The target is a DUF7793 domain-containing protein from Cryomorphaceae.

Target sequence: MTEKKLDLGNCTLEALEWDVVELHINPEQILQPDDVRKIFDEIHKKFPKGKTLMVTAGDKATLSPEARELASSEDITHQILADAIVTEHYSHQMSSNFFVRYNQPYRPTKLFKTIEEAKDWLKSYAAE

Starting binder sequence: SAAEESAAIKDLIEEVLKEMLQGIKDGENDMSLDEVKMVINDMEAMTPKKLTPEDLAAVRKMHAITFEQIAAVKAARQ

Predicted starting complex, target first:
């Protein structure tokens, strides 16, 4: 029941070290609420050891406003403890920063410019 | 209240716009004009029905002014 990598068509889920699950949103995709529900359902079913989520995105990939709100809500997951959003583009950084300040996600959520910084932060949740 | 929520959102948008402009002025932020438009559009998409008509008008004016200011900064550097 544990997957290494799962391709959902518009995004992929991948198990990484330290119980991190990476969600990579494919280029130019706009995830909708139903996509978010499916993503977390698959995480719970096929990545049961995952403790944290690292989100990366291809060019112009984003979530609809309703999808962003759902992904950050209390009820979407009881398994994932923290989210790291990796964005190397200032435009994504500014939009995500606005979202975090506006929506105040239920779980600890931080933005990083690099995957390595994100992994370092998320690693603390695996150490217990 | 609805009015208090609208004002808070307007203030946050203004704060983000000022941060974006300052980062571009300082040279730390290298966003293109197209990317600036994307950020503005994202903020509008996230808040379309939570602003009063007055606050929405103010926000749209702030967007236009900020965009022109950024364009002027970029033109001055060429």
């Amino acid at each position: 029941m544990t997957e290494k990598k799962l391709d959902l068509g518009n995004c992929t889920l991948e198990a990484l070290e330290w119980d991190v699950v990476e969600l990579h949103i494919n280029p130019e995709q706009i995830l909708q609420p139903d996509d978010v529900r499916k993503i977390f359902d698959e995480i719970h079913k096929k990545f049961p050891k995952g403790k944290t989520l690292m989100v990366t995105a291809g060019d112009k990939a984003t979530l609809s406003p309703e999808a962003r709100e759902l992904a950050s809500s209390e009820d979407i997951t009881h398994q994932i403890l923290a989210d790291a959003i990796v964005t190397e583009h200032y435009s994504h950084q500014m939009s995500s920063n606005f979202f975090v300040r506006y929506n105040q996600p239920y779980r600890p959520t931080k933005l990083f410019k690099t995957i390595e910084e994100a992994k370092d932060w998320l690693k603390s949740y695996a150490a217990e | 209240s609805a009015a208090e929520e609208s004002a808070a959102i307007k203030d946050l948008i203004e704060e983000v716009l000022k941060e974006m402009l300052q980062g571009i002025k300082d040279g730390e932020n290298d966003m293109s004009l197209d990317e600036v438009k994307m950020v503005i559009n994202d903020m509008e998409a996230m808040t379309p029905k939570k602003l009063t008509p007055e606050d929405l008008a103010a926000v749209r004016k702030m967007h236009a002014i900020t965009f022109e200011q950024i364009a002027a900064v970029k033109a001055a550097r060429q």

All structures and effects on binding described here come from computational prediction rather than measurement.

## Mutant 1: K50->L

The binder's loop residue K50 lies against the target's Y102 and hydrogen-bonds to it. With K50->L, the design comes out behind in the prediction, and no reliable binding pose emerges. Leucine's side chain cannot form a hydrogen bond, which may be the cause.

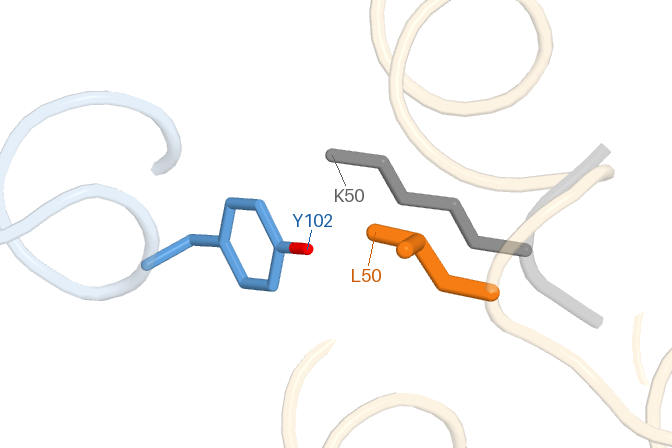
K50->L beside target Y102, with the old side chain in gray, the new one in orange and the target in blue. Here and below, any dashes link polar atoms that lie close in one sampled model; only those that persist from model to model count as bonds in the text.

## Mutant 2: I9->F and M43->A

I9 in the binder's first helix touches target Y102, and M43 in the second helix touches target F98. The pair I9->F and M43->A is predicted to diminish binding, and the binder's placement becomes uncertain. Crowding by phenylalanine or a cavity left by alanine could be responsible.

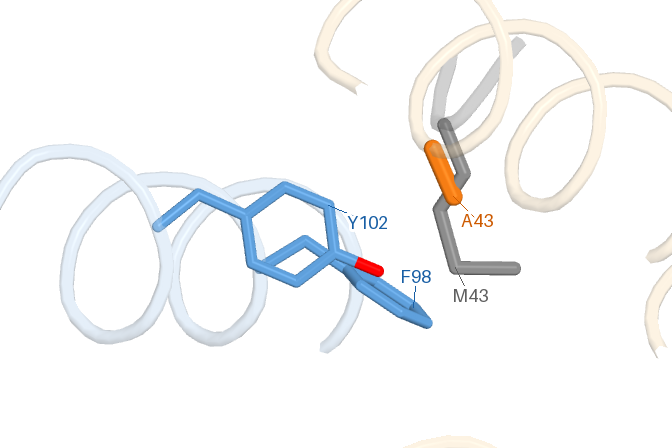
M43->A with target F98 and Y102.

## Mutant 3: V16->T and E28->D

V16->T alters a first-helix contact with target F98, while E28->D shortens a loop residue that has a backbone hydrogen bond to target Y90. Predicted binding is essentially unchanged. T16 only grazes the target's M94 and F98, D28 keeps the backbone bond, and binder A45 gains contact with target P65. Small losses and gains may cancel.

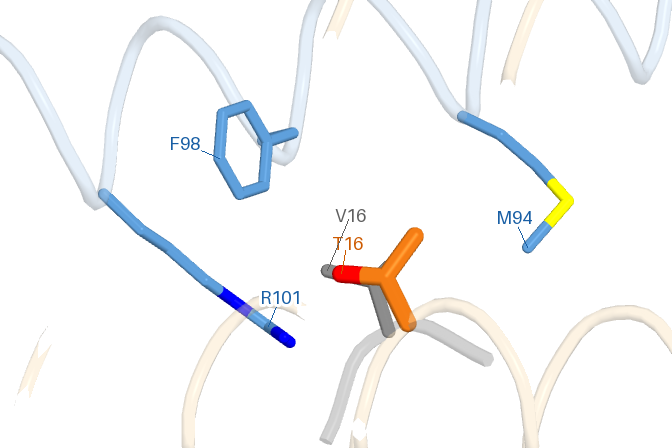
V16->T with target M94, F98 and R101.

## Mutant 4: E15->Q and M43->H

E15->Q neutralizes a first-helix residue that forms a salt bridge with target R101, and M43->H puts a polar ring in place of the methionine against target F98. The modelled interface deteriorates, leaving no dependable pose. This mutant alone cannot separate the two mutations.

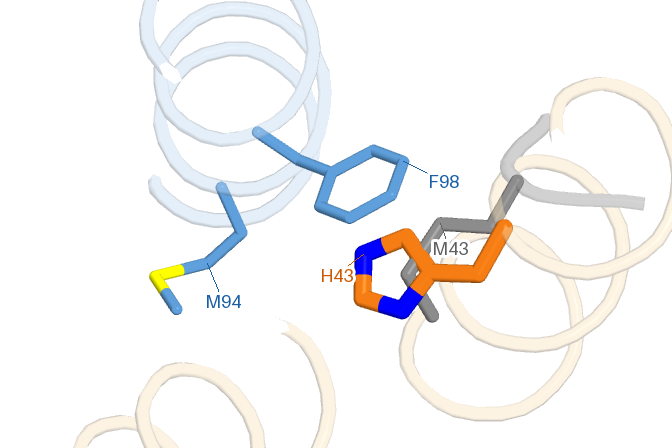
M43->H with target M94 and F98.

## Mutant 5: E15->Q

Here E15->Q is made by itself, again at the salt bridge to target R101. The prediction stays about level with the parent sequence. Q15 hardly reaches R101, so this bridge appears dispensable. The previous loss therefore points to M43->H, perhaps because histidine suits the nonpolar surface of F98 poorly.

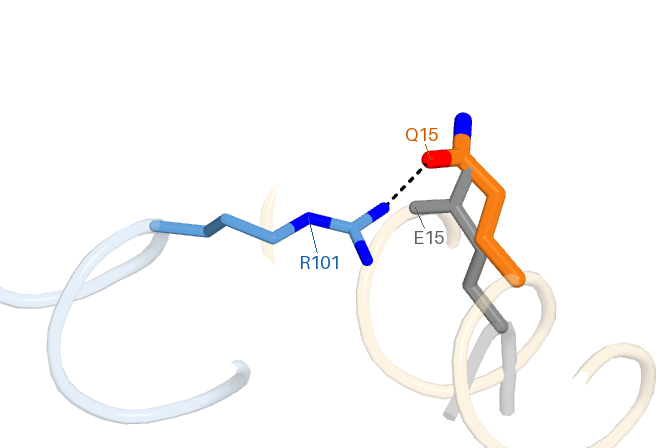
E15->Q beside target R101.

## Mutant 6: E15->D

E15->D keeps the charge facing target R101 but shortens the side chain. The modelled interface holds steady. D15 makes only marginal contact with the arginine, which binder E19 also engages in the parent sequence, possibly making position 15 redundant.

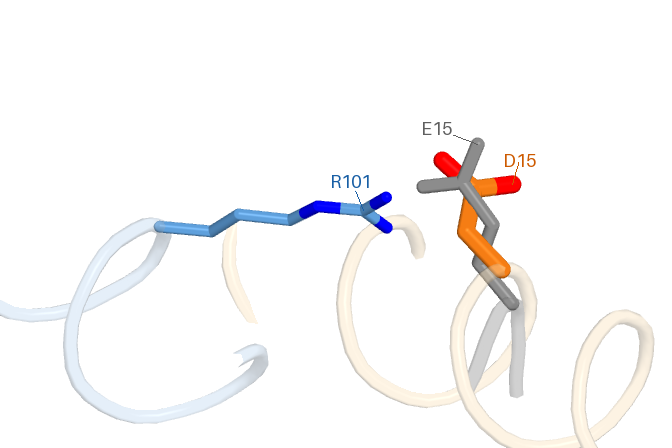
E15->D beside target R101.

## Mutant 7: M46->E and T47->V

M46, in the binder's second helix, rests against the target's P65, F98 and F99, and the following loop residue T47 touches target F98 and Y102. With M46->E and T47->V, predicted binding is much stronger, and this mutant becomes the parent sequence.

E46 keeps the methionine's contacts and adds contact with Y102, a salt bridge to R68 and a hydrogen bond to N103, all on the target. V47 retains the threonine's partners. Elsewhere, binder E19 gains a hydrogen bond to target N97 and binder D42 meets F99, while binder K50 no longer lies against Y102. Glutamate plausibly suits a nonpolar patch with a polar rim, and valine the aromatic rings, but their contributions are not separated.

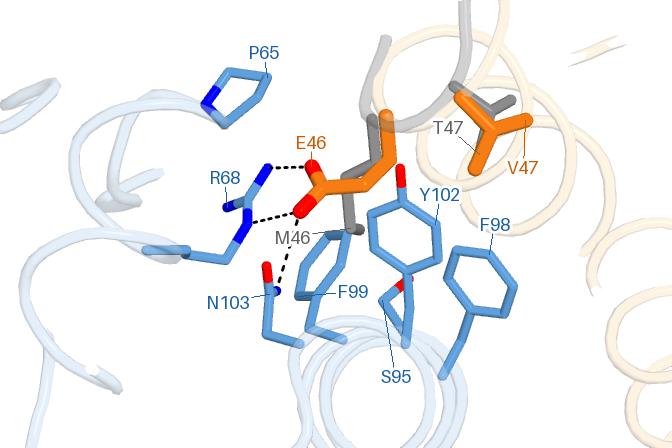
M46->E and T47->V with target P65, R68, S95, F98, F99, Y102 and N103.

## Mutant 8: D42->E

D42->E lengthens a second-helix residue that hydrogen-bonds to target S95 and sits against S95 and F99. The design comes out far behind in the prediction. E42 keeps the hydrogen bond and the F99 contact, but binder E46 loses its links to the target's R68, F98 and N103. The extra methylene seems to disturb this neighboring network.

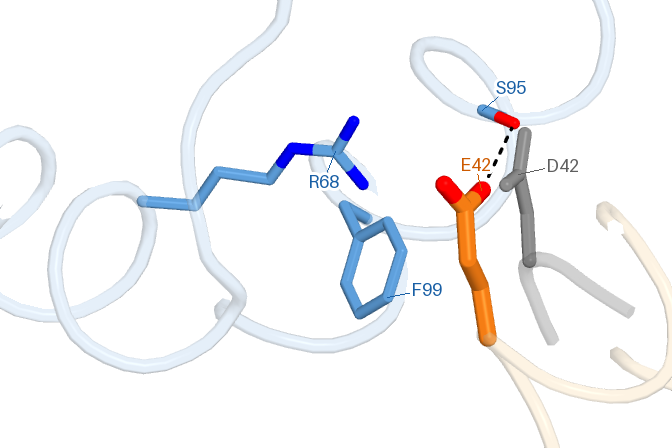
D42->E with target R68, S95 and F99.

## Mutant 9: D30->I and M38->D

The binder's loop residue D30 only brushes target Y90, and M38 in the second helix scarcely meets target S91 and H92. Together, D30->I and M38->D are predicted to boost binding, and both enter the parent sequence. I30 settles against Y90, while D38 has no persistent target contact. A nonpolar partner for the tyrosine ring is a plausible explanation, though neither mutation is tested alone.

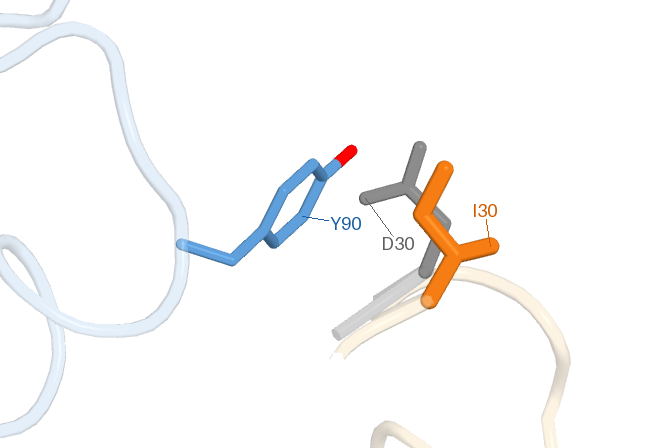
D30->I beside target Y90.

## Mutant 10: I30->D and E46->M

I30->D and E46->M restore two starting residues, replacing the isoleucine against target Y90 and the glutamate bonded to target R68 and N103. The modelled interface deteriorates sharply. D30 has little contact with Y90, and M46 touches the target's R68, F98 and F99 without the polar bonds. Since V47 and D38 remain, they evidently cannot sustain the earlier gains by themselves.

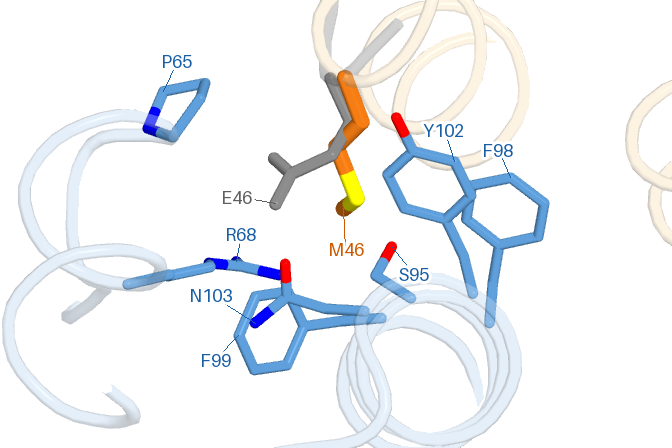
E46->M with target P65, R68, S95, F98, F99, Y102 and N103.

## Mutant 11: M31->S

M31->S trims a binder loop residue that contacts the target's Y90, S91 and M94. This design comes out ahead in the prediction and becomes the parent sequence.

S31 makes no lasting contact with the target. Instead, Y90 trades the binder's loop residues N29 and I30 for its first helix, meeting I24 and forming backbone hydrogen bonds with E19 and M20. Removing the bulky methionine apparently permits a better seating of the tyrosine.

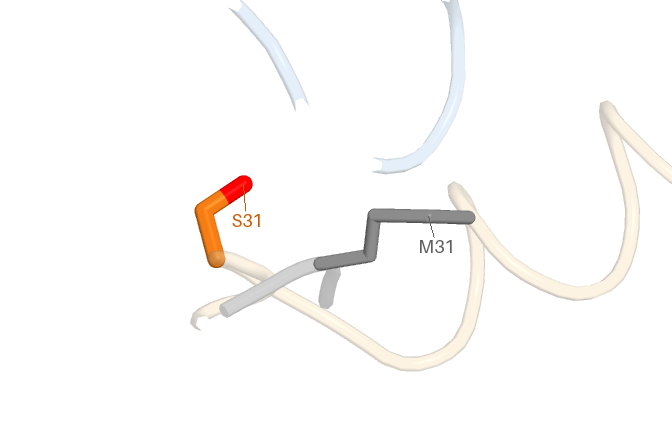
M31->S with the old binder laid onto the new pose and no target residue close enough to be drawn.

## Mutant 12: G23->F

G23, in the binder's first helix, lies just within reach of target Y90. After G23->F, predicted binding is much weaker. F23 does contact the target's Y90 and M94, but binder E19 loses its backbone bond to Y90, and binder E46 its bond to target N103. The ring probably takes up room needed for a close fit.

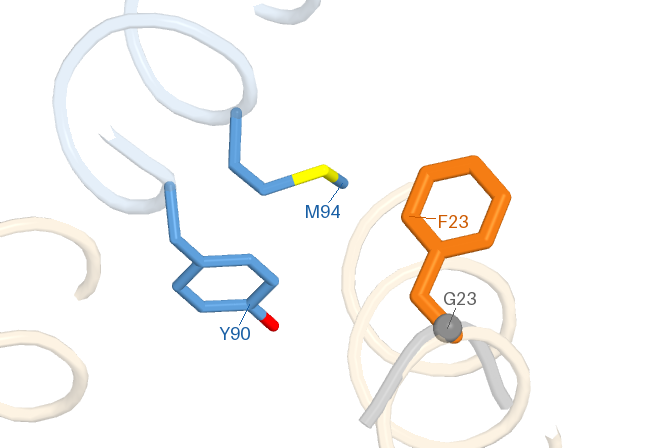
G23->F with target Y90 and M94.

## Mutant 13: M20->R and N29->Q

M20->R replaces a first-helix residue that touches target M94 and has a backbone bond to target Y90, while N29->Q extends a loop residue at the fringe of Y90. The pair is predicted to diminish binding greatly, and no convincing pose is found. A charge against nonpolar M94 is the likelier cause, although N29->Q cannot be excluded.

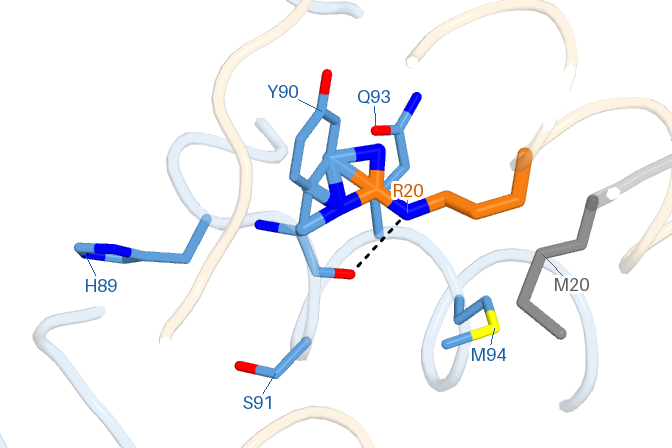
M20->R with target H89, Y90, S91, Q93 and M94.

## Mutant 14: E19->D and E46->R

E19->D shortens the first-helix glutamate linking the target's Y90, N97 and R101, and E46->R reverses the charge paired with target R68. The mutant falls far behind in the prediction. D19 keeps the Y90 and R101 bonds but misses N97, while R46 retains only target P65 and F99. Repulsion from R68 and the shorter reach of aspartate may both contribute.

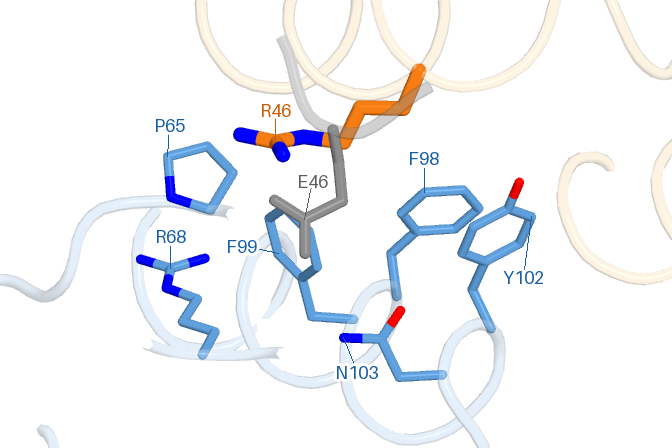
E46->R with target P65, R68, F98, F99, Y102 and N103.

## Mutant 15: I30->T and E35->K

The binder's I30 now lies at the edge of target Y90, and E35 in the second helix touches target S91. With I30->T and E35->K, the modelled interface deteriorates severely. T30 has no stable target contact, and K35 forms a salt bridge with target D59, while binder E19, M20 and I24 all lose Y90. The new bridge apparently cannot make up for that loss, which either mutation could cause.

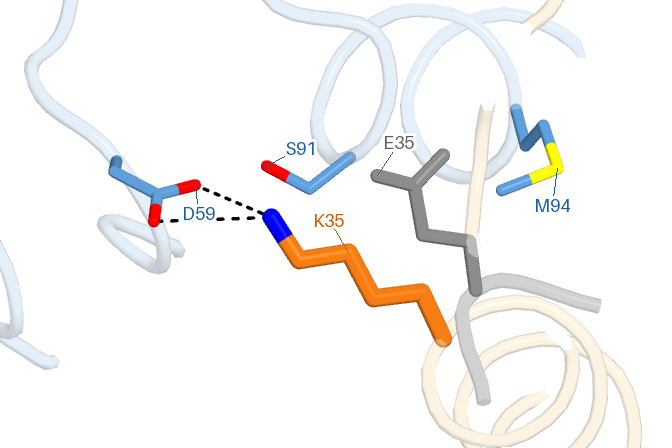
E35->K with target D59, S91 and M94.

## Mutant 16: E19->Q

E19->Q removes the charge from the binder residue that hydrogen-bonds to target Y90 and N97 and forms a salt bridge with target R101. Predicted binding is far weaker. Q19 preserves the hydrogen bonds but loses the bridge, and binder E46 loses its bond to target N103. Charge thus seems to matter much more here than it did at position 15.

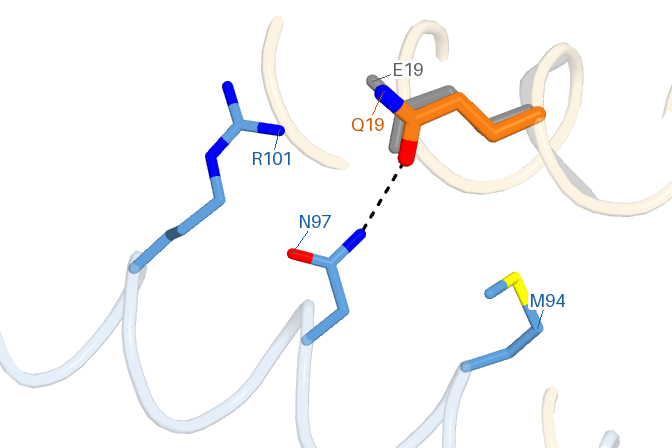
E19->Q with target M94, N97 and R101.

## The resulting design

Mutant 11 is the best design overall, carrying D30->I, M31->S, M38->D, M46->E and T47->V. It comes out far ahead of the starting binder in the prediction, with a confidently modelled interface.

Final binder sequence: SAAEESAAIKDLIEEVLKEMLQGIKDGENISSLDEVKDVINDMEAEVPKKLTPEDLAAVRKMHAITFEQIAAVKAARQ

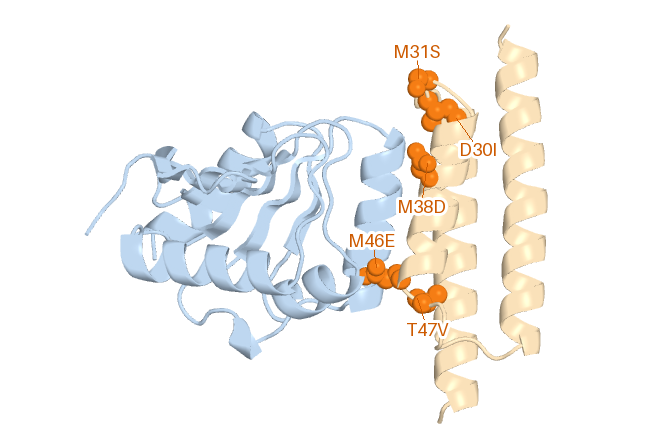
The final complex, with the target in pale blue, the binder in pale orange and side chains that differ from the start as orange spheres.

The predictions favor nonpolar cover for the target's M94, F98 and Y102, supplied by binder I9, L12, I13, V16, M20, V39, M43 and V47. Around this core they favor acids of particular lengths: glutamate at binder position 46 for target R68 and N103, glutamate at 19 for target N97 and R101, and the shorter aspartate at 42 for target S95. Binder position 15 is more permissive. Target Y90 appears best seated against the first helix, with small residues at binder positions 23 and 31 leaving it room.

The predictions disfavor bulk at binder position 23, extra length at 42, loss of charge at 19 and, at least in the starting design, leucine at 50. Evidence from paired mutations also argues against alanine or histidine at 43 and positive charge at 20, 35 or 46. A new contact appears to be worth little if it disrupts the surrounding hydrogen bonds and salt bridges.